Side-chain replacements in an antibody Fv against a Corynebacterium DUF4258 protein

The target is a DUF4258 domain-containing protein from Corynebacterium.

Target sequence: MTSELVLTAHARRRMRQRGISQNEILQVLRDPETRFPGKSPGTTQYRKKLGNVICVVAVDDEYPWKIVTVFSVEEGF

Starting Fv, numbered sequentially along each chain: VH: EVQLQESGPGLVKPSQSLSLTCTVTGYTITRRAEWNWLRQLPGNKLEWMGYIYSNGLTSYNPSLKRRISITRDTSKNQFFLQLNSVTTEDTATYYCARSEPKYGFGMDYWGQGTSVTVSS VL: DIQMTQTTSSLSASLGDRVTISCRASQDVYKFLNWYQQKPDGTVKLLIYYASKLQSGVPSRFSGSGSGTDYSLTISNLDQDDIATYFCQQTFYFPATFGGGTKLEIK

Computed backbone of the complex, before any changes:
Amino acid sequence: MTSELVLTAHARRRMRQRGISQNEILQVLRDPETRFPGKSPGTTQYRKKLGNVICVVAVDDEYPWKIVTVFSVEEGF
Amino acid sequence: EVQLQESGPGLVKPSQSLSLTCTVTGYTITRRAEWNWLRQLPGNKLEWMGYIYSNGLTSYNPSLKRRISITRDTSKNQFFLQLNSVTTEDTATYYCARSEPKYGFGMDYWGQGTSVTVSS
Amino acid sequence: DIQMTQTTSSLSASLGDRVTISCRASQDVYKFLNWYQQKPDGTVKLLIYYASKLQSGVPSRFSGSGSGTDYSLTISNLDQDDIATYFCQQTFYFPATFGGGTKLEIK
């Protein structure tokens, strides 16, 4: 079972800016603590506390996961 | 229009595996939705067991994570529950249900439920 | 796991009455709170989602309210068809969790 991400240049830039690794994104998507509808139609935001709370927005119904953006917050689910 | 129906054996011996099928009509299971398994234990205790998402990825209740597997057959429009190493504490009515982000992940369609007894 | 508490396990009322069923979450669930009706034959129907939004096909005499940790379901003009057990559910945190149910009987 190979798990893959589709990362745009934008998503890769956000990962560098925020210090978020592909492994952290996969941990969030494979075992989220919360999820709710994303701002854009057809997307979902997933969150998991991995130190800070890592937030991943992915396109619905796609595999490999297409990542729209990533960010982190210090607290709150 | 959307209909879900559980099927499978009603009696399972301890230490064996429980296998159930949910057959979906009126909606294609690869369309945006979560396909859930739930159970109602004695005392009205409803428990979410896990789901398979329309893209094929799964999420499981941590309490069952080592014993549960949810899979699907998109060609038959069906998804499946396997619960390994059952005990009498797994005696329950089992439900399949659909949820989707639009309804706050509320489960808007349920199967009728199937009773499963785990007994020697 | 988030504990969902329905302190009233059983409720008896008369036709035409207005009843309120309470549900408390062990922490904020940000209005990801649903209400279900389970008929005596075991069939389950979504009534209210996102704390207060009425599901299509559900009579308007059902309503939901609340935020934070405290939520309620109100049934107005109680009808014979409302004999059921009512469950709340939170869907914000994994695993999704349910209240213990409130059984409604008509005198």

All structures and binding effects here are model predictions, so experiments could show something different.

Trial 1 applies H:L57→Y + H:P101→S + L:F92→D to the starting design, our initial reference (H: and L: mark the binder's heavy and light chains, and unprefixed residues are the target's). H:L57 lies against Y63 and W65, H:P101 against P37, and L:F92 against T34, F36 and F77. The predicted effect is strongly negative. The variant cannot be placed reliably on the target, so its contacts are unknown. Putting a carboxylate beside the target's phenylalanines is a plausible cost, but the replacements cannot be judged separately.

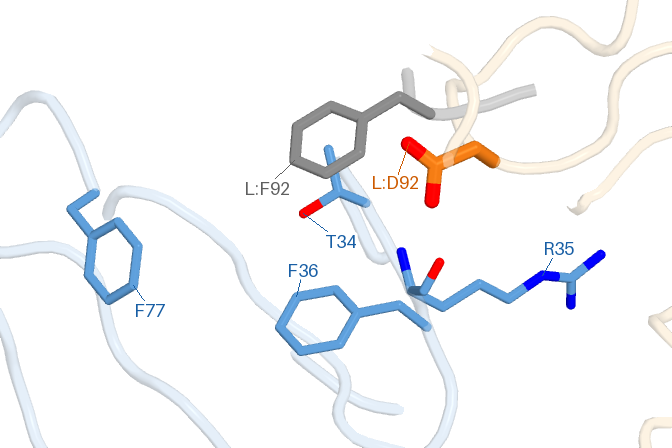
L:F92→D beside target T34, R35, F36 and F77, with the old side chain in gray, the new one in orange and target residues in blue. Dashes in these pictures mark polar contacts in a single prediction; the discussion ignores those that don't recur across predictions.

Trial 2 is H:E34→R + H:L57→V + L:Y93→M. H:E34, in CDR-H1, forms a salt bridge with R35, while H:L57 contacts Y63 and W65 and L:Y93 contacts T34 and F77. This set is expected to reduce affinity sharply, and no dependable binding geometry emerges. The charge reversal could set one arginine against another, though the other replacements may also give up useful packing.

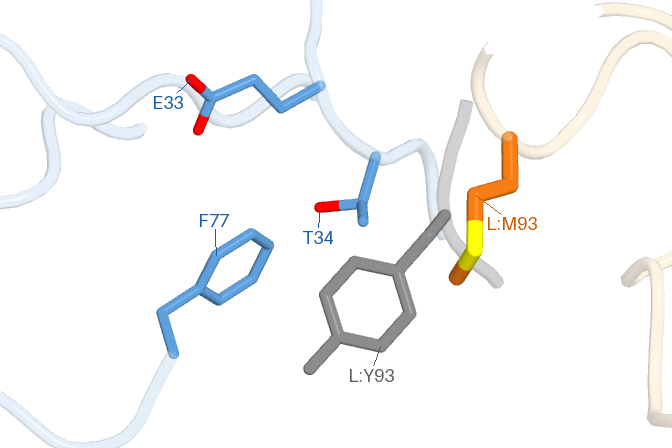
L:Y93→M with target E33, T34 and F77.

Trial 3 makes a single replacement in CDR-H2, H:Y53→F, removing a hydroxyl where the tyrosine hydrogen bonds to D60. It is expected to enhance affinity, and the variant becomes the reference. The phenyl ring now rests against D60, and its neighbors adjust. H:S54 trades its hydrogen bond to D61 for one to the D60 backbone, H:N55 gains one to the V59 backbone, and H:R32 lets go of D61 and touches G42. Losing the hydroxyl may let the loop settle more snugly along the target's main chain.

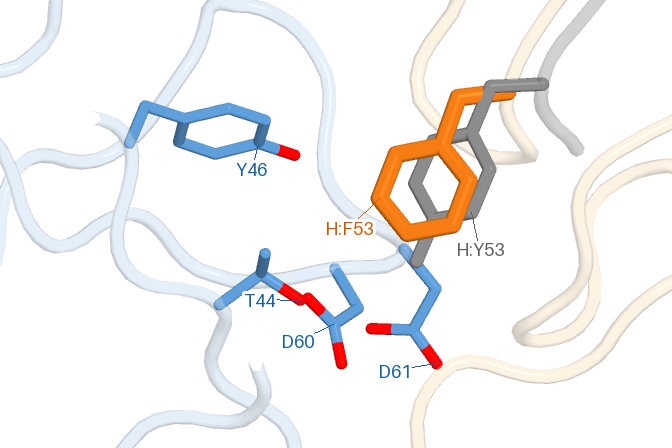
H:Y53→F among target T44, Y46, D60 and D61.

Trial 4 combines H:E34→W + H:F53→R + L:Y93→N. In the reference, H:E34 pairs with R35, H:F53 leans on D60, and L:Y93 only grazes E33, T34 and F77. Predicted affinity falls steeply, leaving no trustworthy complex to inspect. An arginine near D60 looks attractive on charge alone, but any benefit may be outweighed by a bulky indole taking the place of the acidic partner of R35.

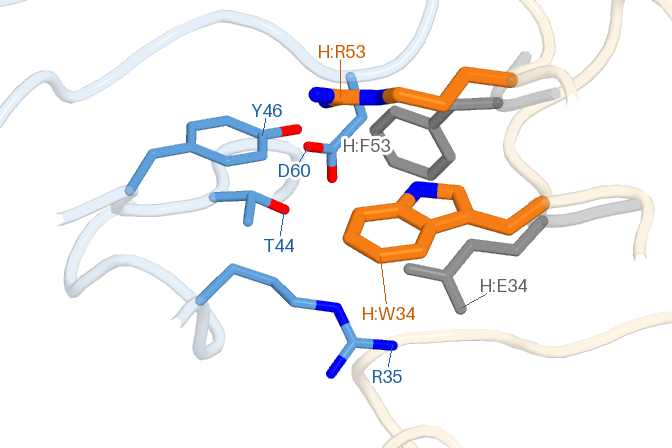
H:F53→R and H:E34→W, laid onto the earlier design's pose, with target R35, T44, Y46 and D60.

Trial 5 is H:E34→D + H:S54→A + H:P101→L. Besides the salt bridge from H:E34 to R35, this involves H:S54, which bonds to the D60 backbone and touches D61, and H:P101, which lightly brushes P37, T44 and D60. The predicted effect is large and negative, and the binding mode is unresolved. Aspartate keeps the charge but may be too short to reach R35. Alanine also lacks the serine hydroxyl, and removing proline could loosen CDR-H3, so several causes are possible.

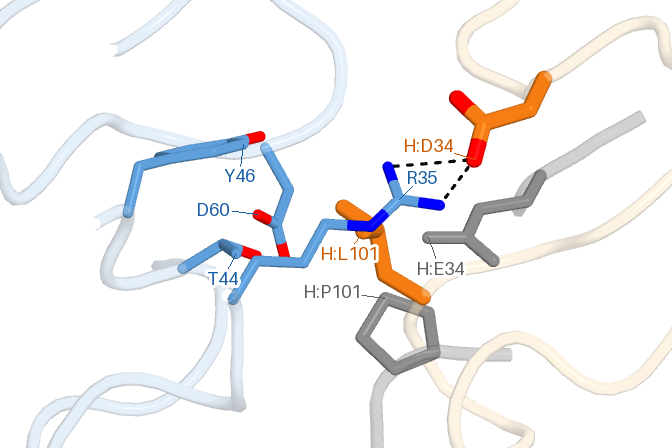
H:P101→L and H:E34→D near target R35, T44, Y46 and D60.

Trial 6 tests H:N55→D alone. This CDR-H2 asparagine hydrogen bonds to the V59 backbone, uses its own backbone to bond with D60 and W65, and nestles among D60, D61 and W65. The replacement is expected to reduce affinity greatly. No reliable placement is found, but chemistry suggests a reason: aspartate has nearly the same shape, yet it loses the amide's hydrogen bond donor and brings negative charge up to the acidic run of D60, D61 and E62.

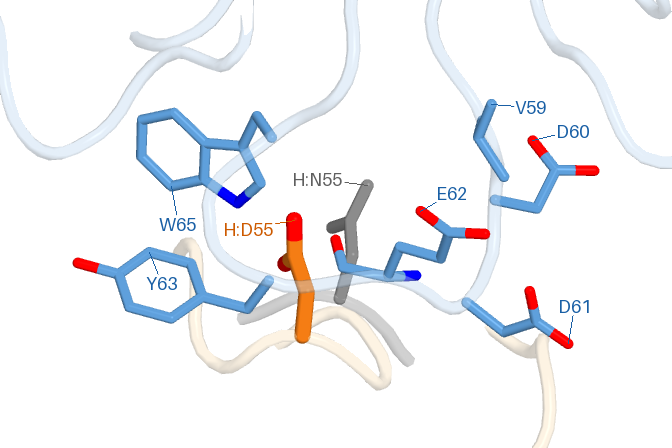
H:N55→D, laid onto the earlier design's pose, with target V59 through Y63 and W65.

Trial 7 is H:F105→Y in CDR-H3, where the phenylalanine lies across R35, F36 and P37. The predicted effect is positive, so this replacement joins H:Y53→F in the reference. Tyrosine covers the same target residues and shows no new hydrogen bond. The aromatic packing is preserved, but the contacts do not explain the gain.

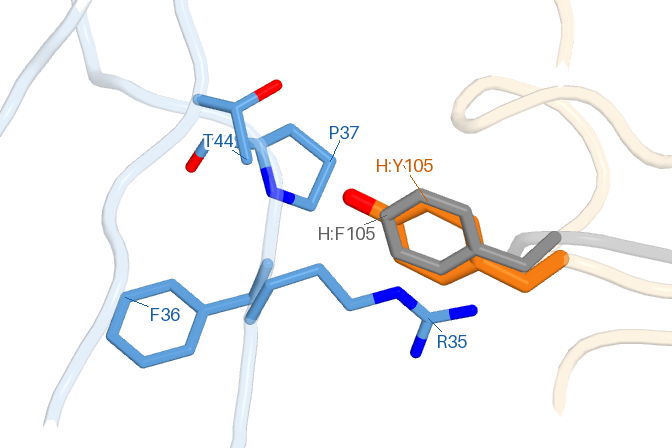
H:F105→Y with target R35, F36, P37 and T44.

Trial 8, H:E34→G, removes the side chain that forms the salt bridge with R35. A large loss of affinity is predicted, and the Fv has no well-defined position on the target. Because nothing else changes, this points to the glutamate itself, probably through its charge pairing, although glycine may also make the backbone more flexible. Losing it could account for much of trials 2, 4 and 5.

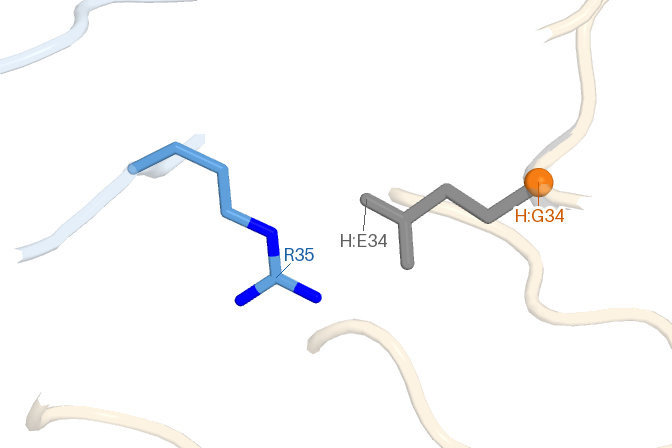
H:E34→G, laid onto the earlier design's pose, with target R35.

Trial 9 is H:N55→A. In the current reference, the asparagine bonds to the V59 backbone and to W65 while fitting against D60, D61 and W65. Alanine is expected to reduce affinity. It makes only glancing contact with D60, E62 and W65, and neighboring H:S54 loses its bond to the D60 backbone. Since a neutral replacement also costs something, charge is probably only part of the problem in trial 6, and the amide seems to help hold the loop in place.

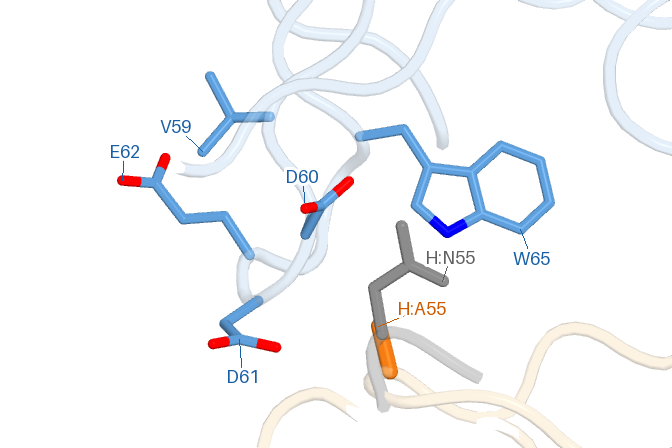
H:N55→A beside target V59, D60, D61, E62 and W65.

Trial 10 brings together H:Y51→W + H:S54→G + L:F94→M. H:Y51 just reaches R35, and H:S54 hydrogen bonds to D61 and the D60 backbone. L:F94 lies along P32 through R35, with a main-chain hydrogen bond to E33. The combination has a strongly negative predicted effect and yields no credible bound structure. Tryptophan might crowd R35 and glycine might release CDR-H2, but this trial cannot assign the loss to any one replacement.

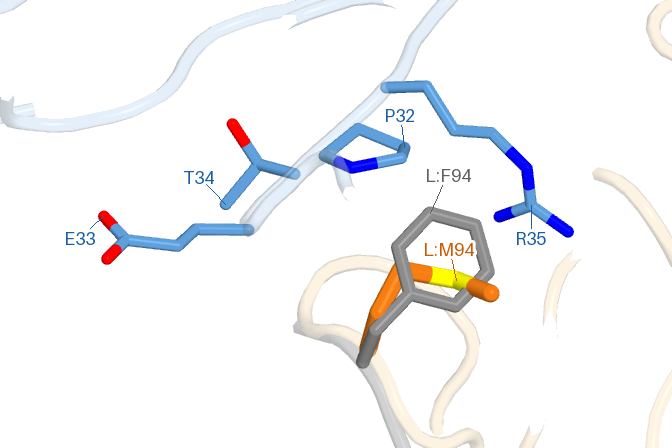
L:F94→M with target P32, E33, T34 and R35.

Trial 11, H:N55→E, again replaces the asparagine held among V59, D60, D61 and W65. Affinity is expected to drop substantially. In the modelled complex, glutamate merely skims Y63, H:S54 loses its bond to the D60 backbone, and H:L57 comes away from Y46. Both acids fare worse here than alanine does, which suggests that repulsion from the target's acidic loop adds to the cost of losing the amide.

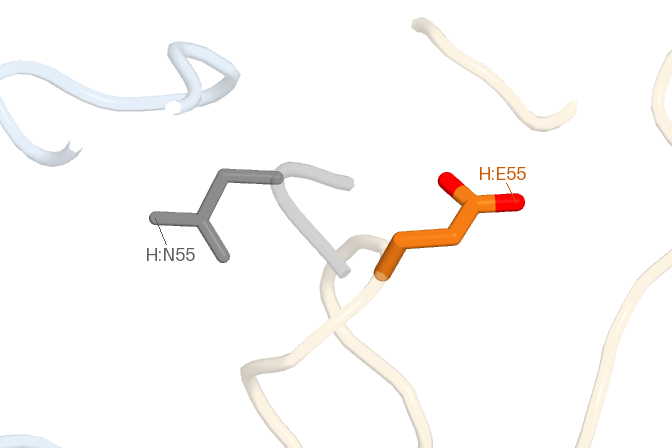
H:N55→E with the old binder laid onto the new pose and no target residue close enough to draw.

Trial 12 is H:R32→G + H:N55→D + L:F92→L. H:R32 forms a salt bridge with D60, and H:N55 has the contacts just described. L:F92 touches T34, F36 and F77 and bonds to T34 through its backbone. The predicted effect is severely negative, with the docking too uncertain to interpret. H:N55→D already causes a large predicted loss alone, so little can be learned about the other two replacements.

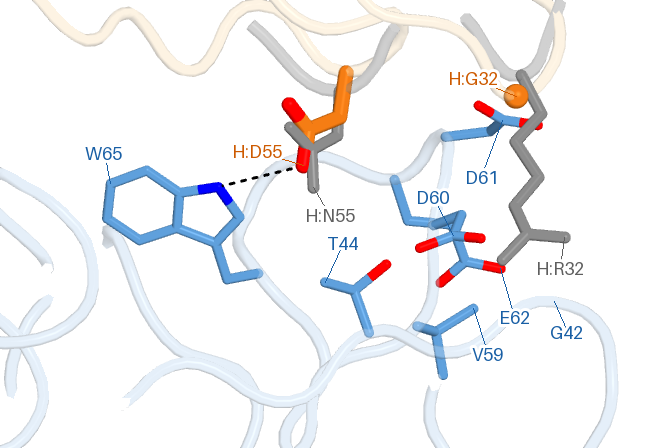
H:N55→D and H:R32→G with target G42, T44, V59 through E62 and W65.

Trial 13 is H:R32→N + L:F94→M + L:A96→I. H:R32 pairs with D60, L:F94 runs along P32 through R35, and L:A96 makes no consistent contact. Together these are expected to enhance affinity, and all three enter the reference. H:N32 hydrogen bonds to D60 in place of the salt bridge. L:M94 keeps the main-chain bond to E33 and rests against E33 and R35, while L:I96 lightly meets R35. Elsewhere, H:Y51 gains a hydrogen bond to R35 and L:F92 loses contact with F77. A closer fit around R35 may be responsible, though no single replacement can take the credit. L:F94→M also appears in trial 10, so methionine is evidently acceptable here in at least some combinations.

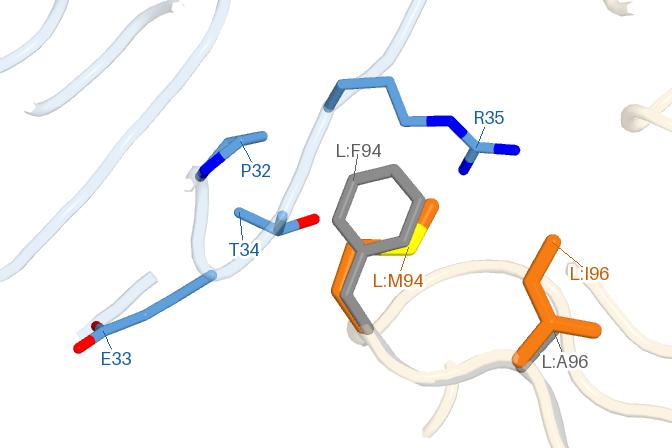
L:F94→M and L:A96→I beside target P32, E33, T34 and R35.

Trial 14 reverses a charge in CDR-H1 with H:R31→E, where the arginine has only marginal contact with D61. Predicted affinity is essentially unchanged, and the reference stays. The glutamate makes no lasting contact, and L:F92 regains its contact with F77. This position is probably too peripheral for its charge to matter much.

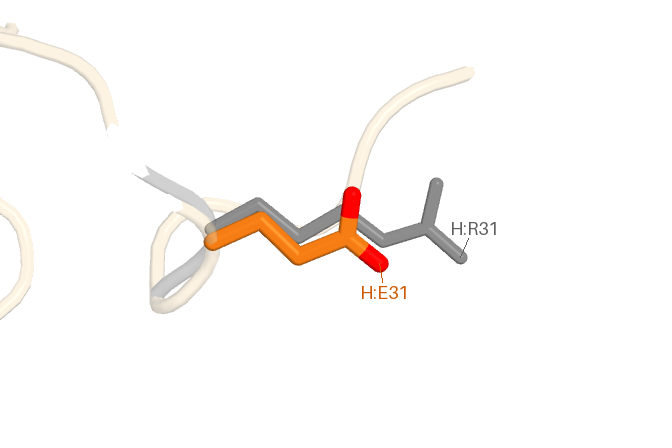
H:R31→E, with no target residue near enough to be shown.

Trial 15 is L:Y50→F, at a CDR-L2 position that does not consistently touch the target. The predicted effect is neutral, and the replacement is not kept. Phenylalanine does not engage the target either, so the hydroxyl presumably has no role at the interface.

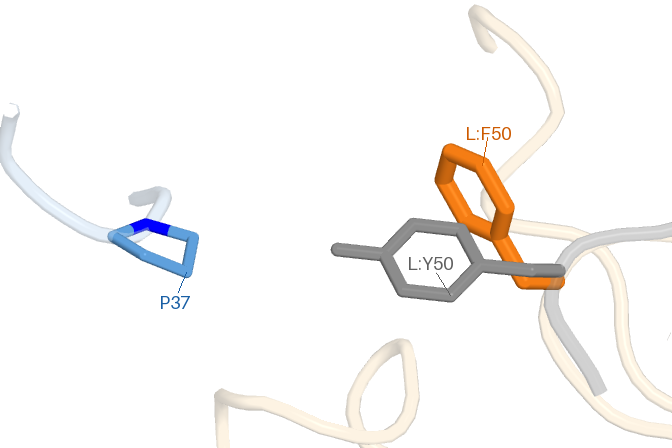
L:Y50→F with target P37.

The best design overall comes from trial 13 and carries H:R32→N + H:Y53→F + H:F105→Y + L:F94→M + L:A96→I. Together these are expected to enhance affinity greatly over the starting design, and the interface is modelled with confidence.

Final Fv: VH: EVQLQESGPGLVKPSQSLSLTCTVTGYTITRNAEWNWLRQLPGNKLEWMGYIFSNGLTSYNPSLKRRISITRDTSKNQFFLQLNSVTTEDTATYYCARSEPKYGYGMDYWGQGTSVTVSS VL: DIQMTQTTSSLSASLGDRVTISCRASQDVYKFLNWYQQKPDGTVKLLIYYASKLQSGVPSRFSGSGSGTDYSLTISNLDQDDIATYFCQQTFYMPITFGGGTKLEIK

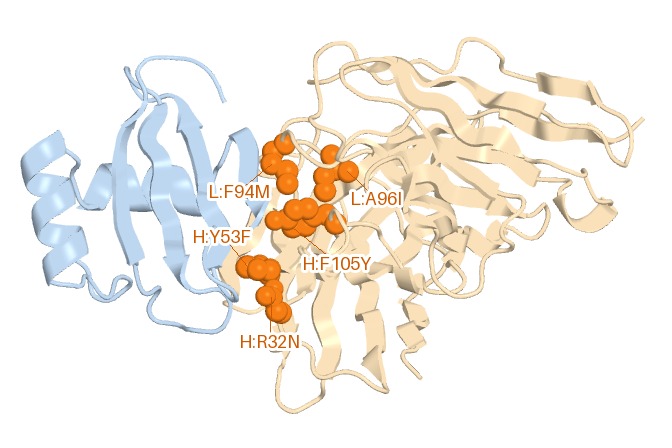
The whole final complex, with the target in pale blue, the binder in pale orange and side chains that differ from the start as orange spheres.

The predictions favor a binder that holds both the target strand from E33 to P37 and the stretch from V59 to W65. On the strand, R35 is the focus. It takes a salt bridge from glutamate at H:34 and hydrogen bonds from H:Y51 and the L:T91 backbone, with L:M94 and L:I96 as nonpolar neighbors. Aromatic rings cover the surrounding surface: tyrosine is preferred to phenylalanine at H:105, L:F92 meets T34 and F36, L:F32 meets P37, and L:Y93 reaches F77, although those light-chain rings are never tested alone.

Along the acidic loop, the predictions favor neutral side chains that hydrogen bond or fit closely. Asparagine at H:55 and phenylalanine at H:53 have the clearest support, accompanied by H:S54 and H:N32, with H:L57 against L29, Y46 and W65. They argue against replacing H:E34, removing the amide at H:55, and especially putting an acid in that amide's place. The replacements tried at H:31 and L:50, on the edge of the site, make little predicted difference.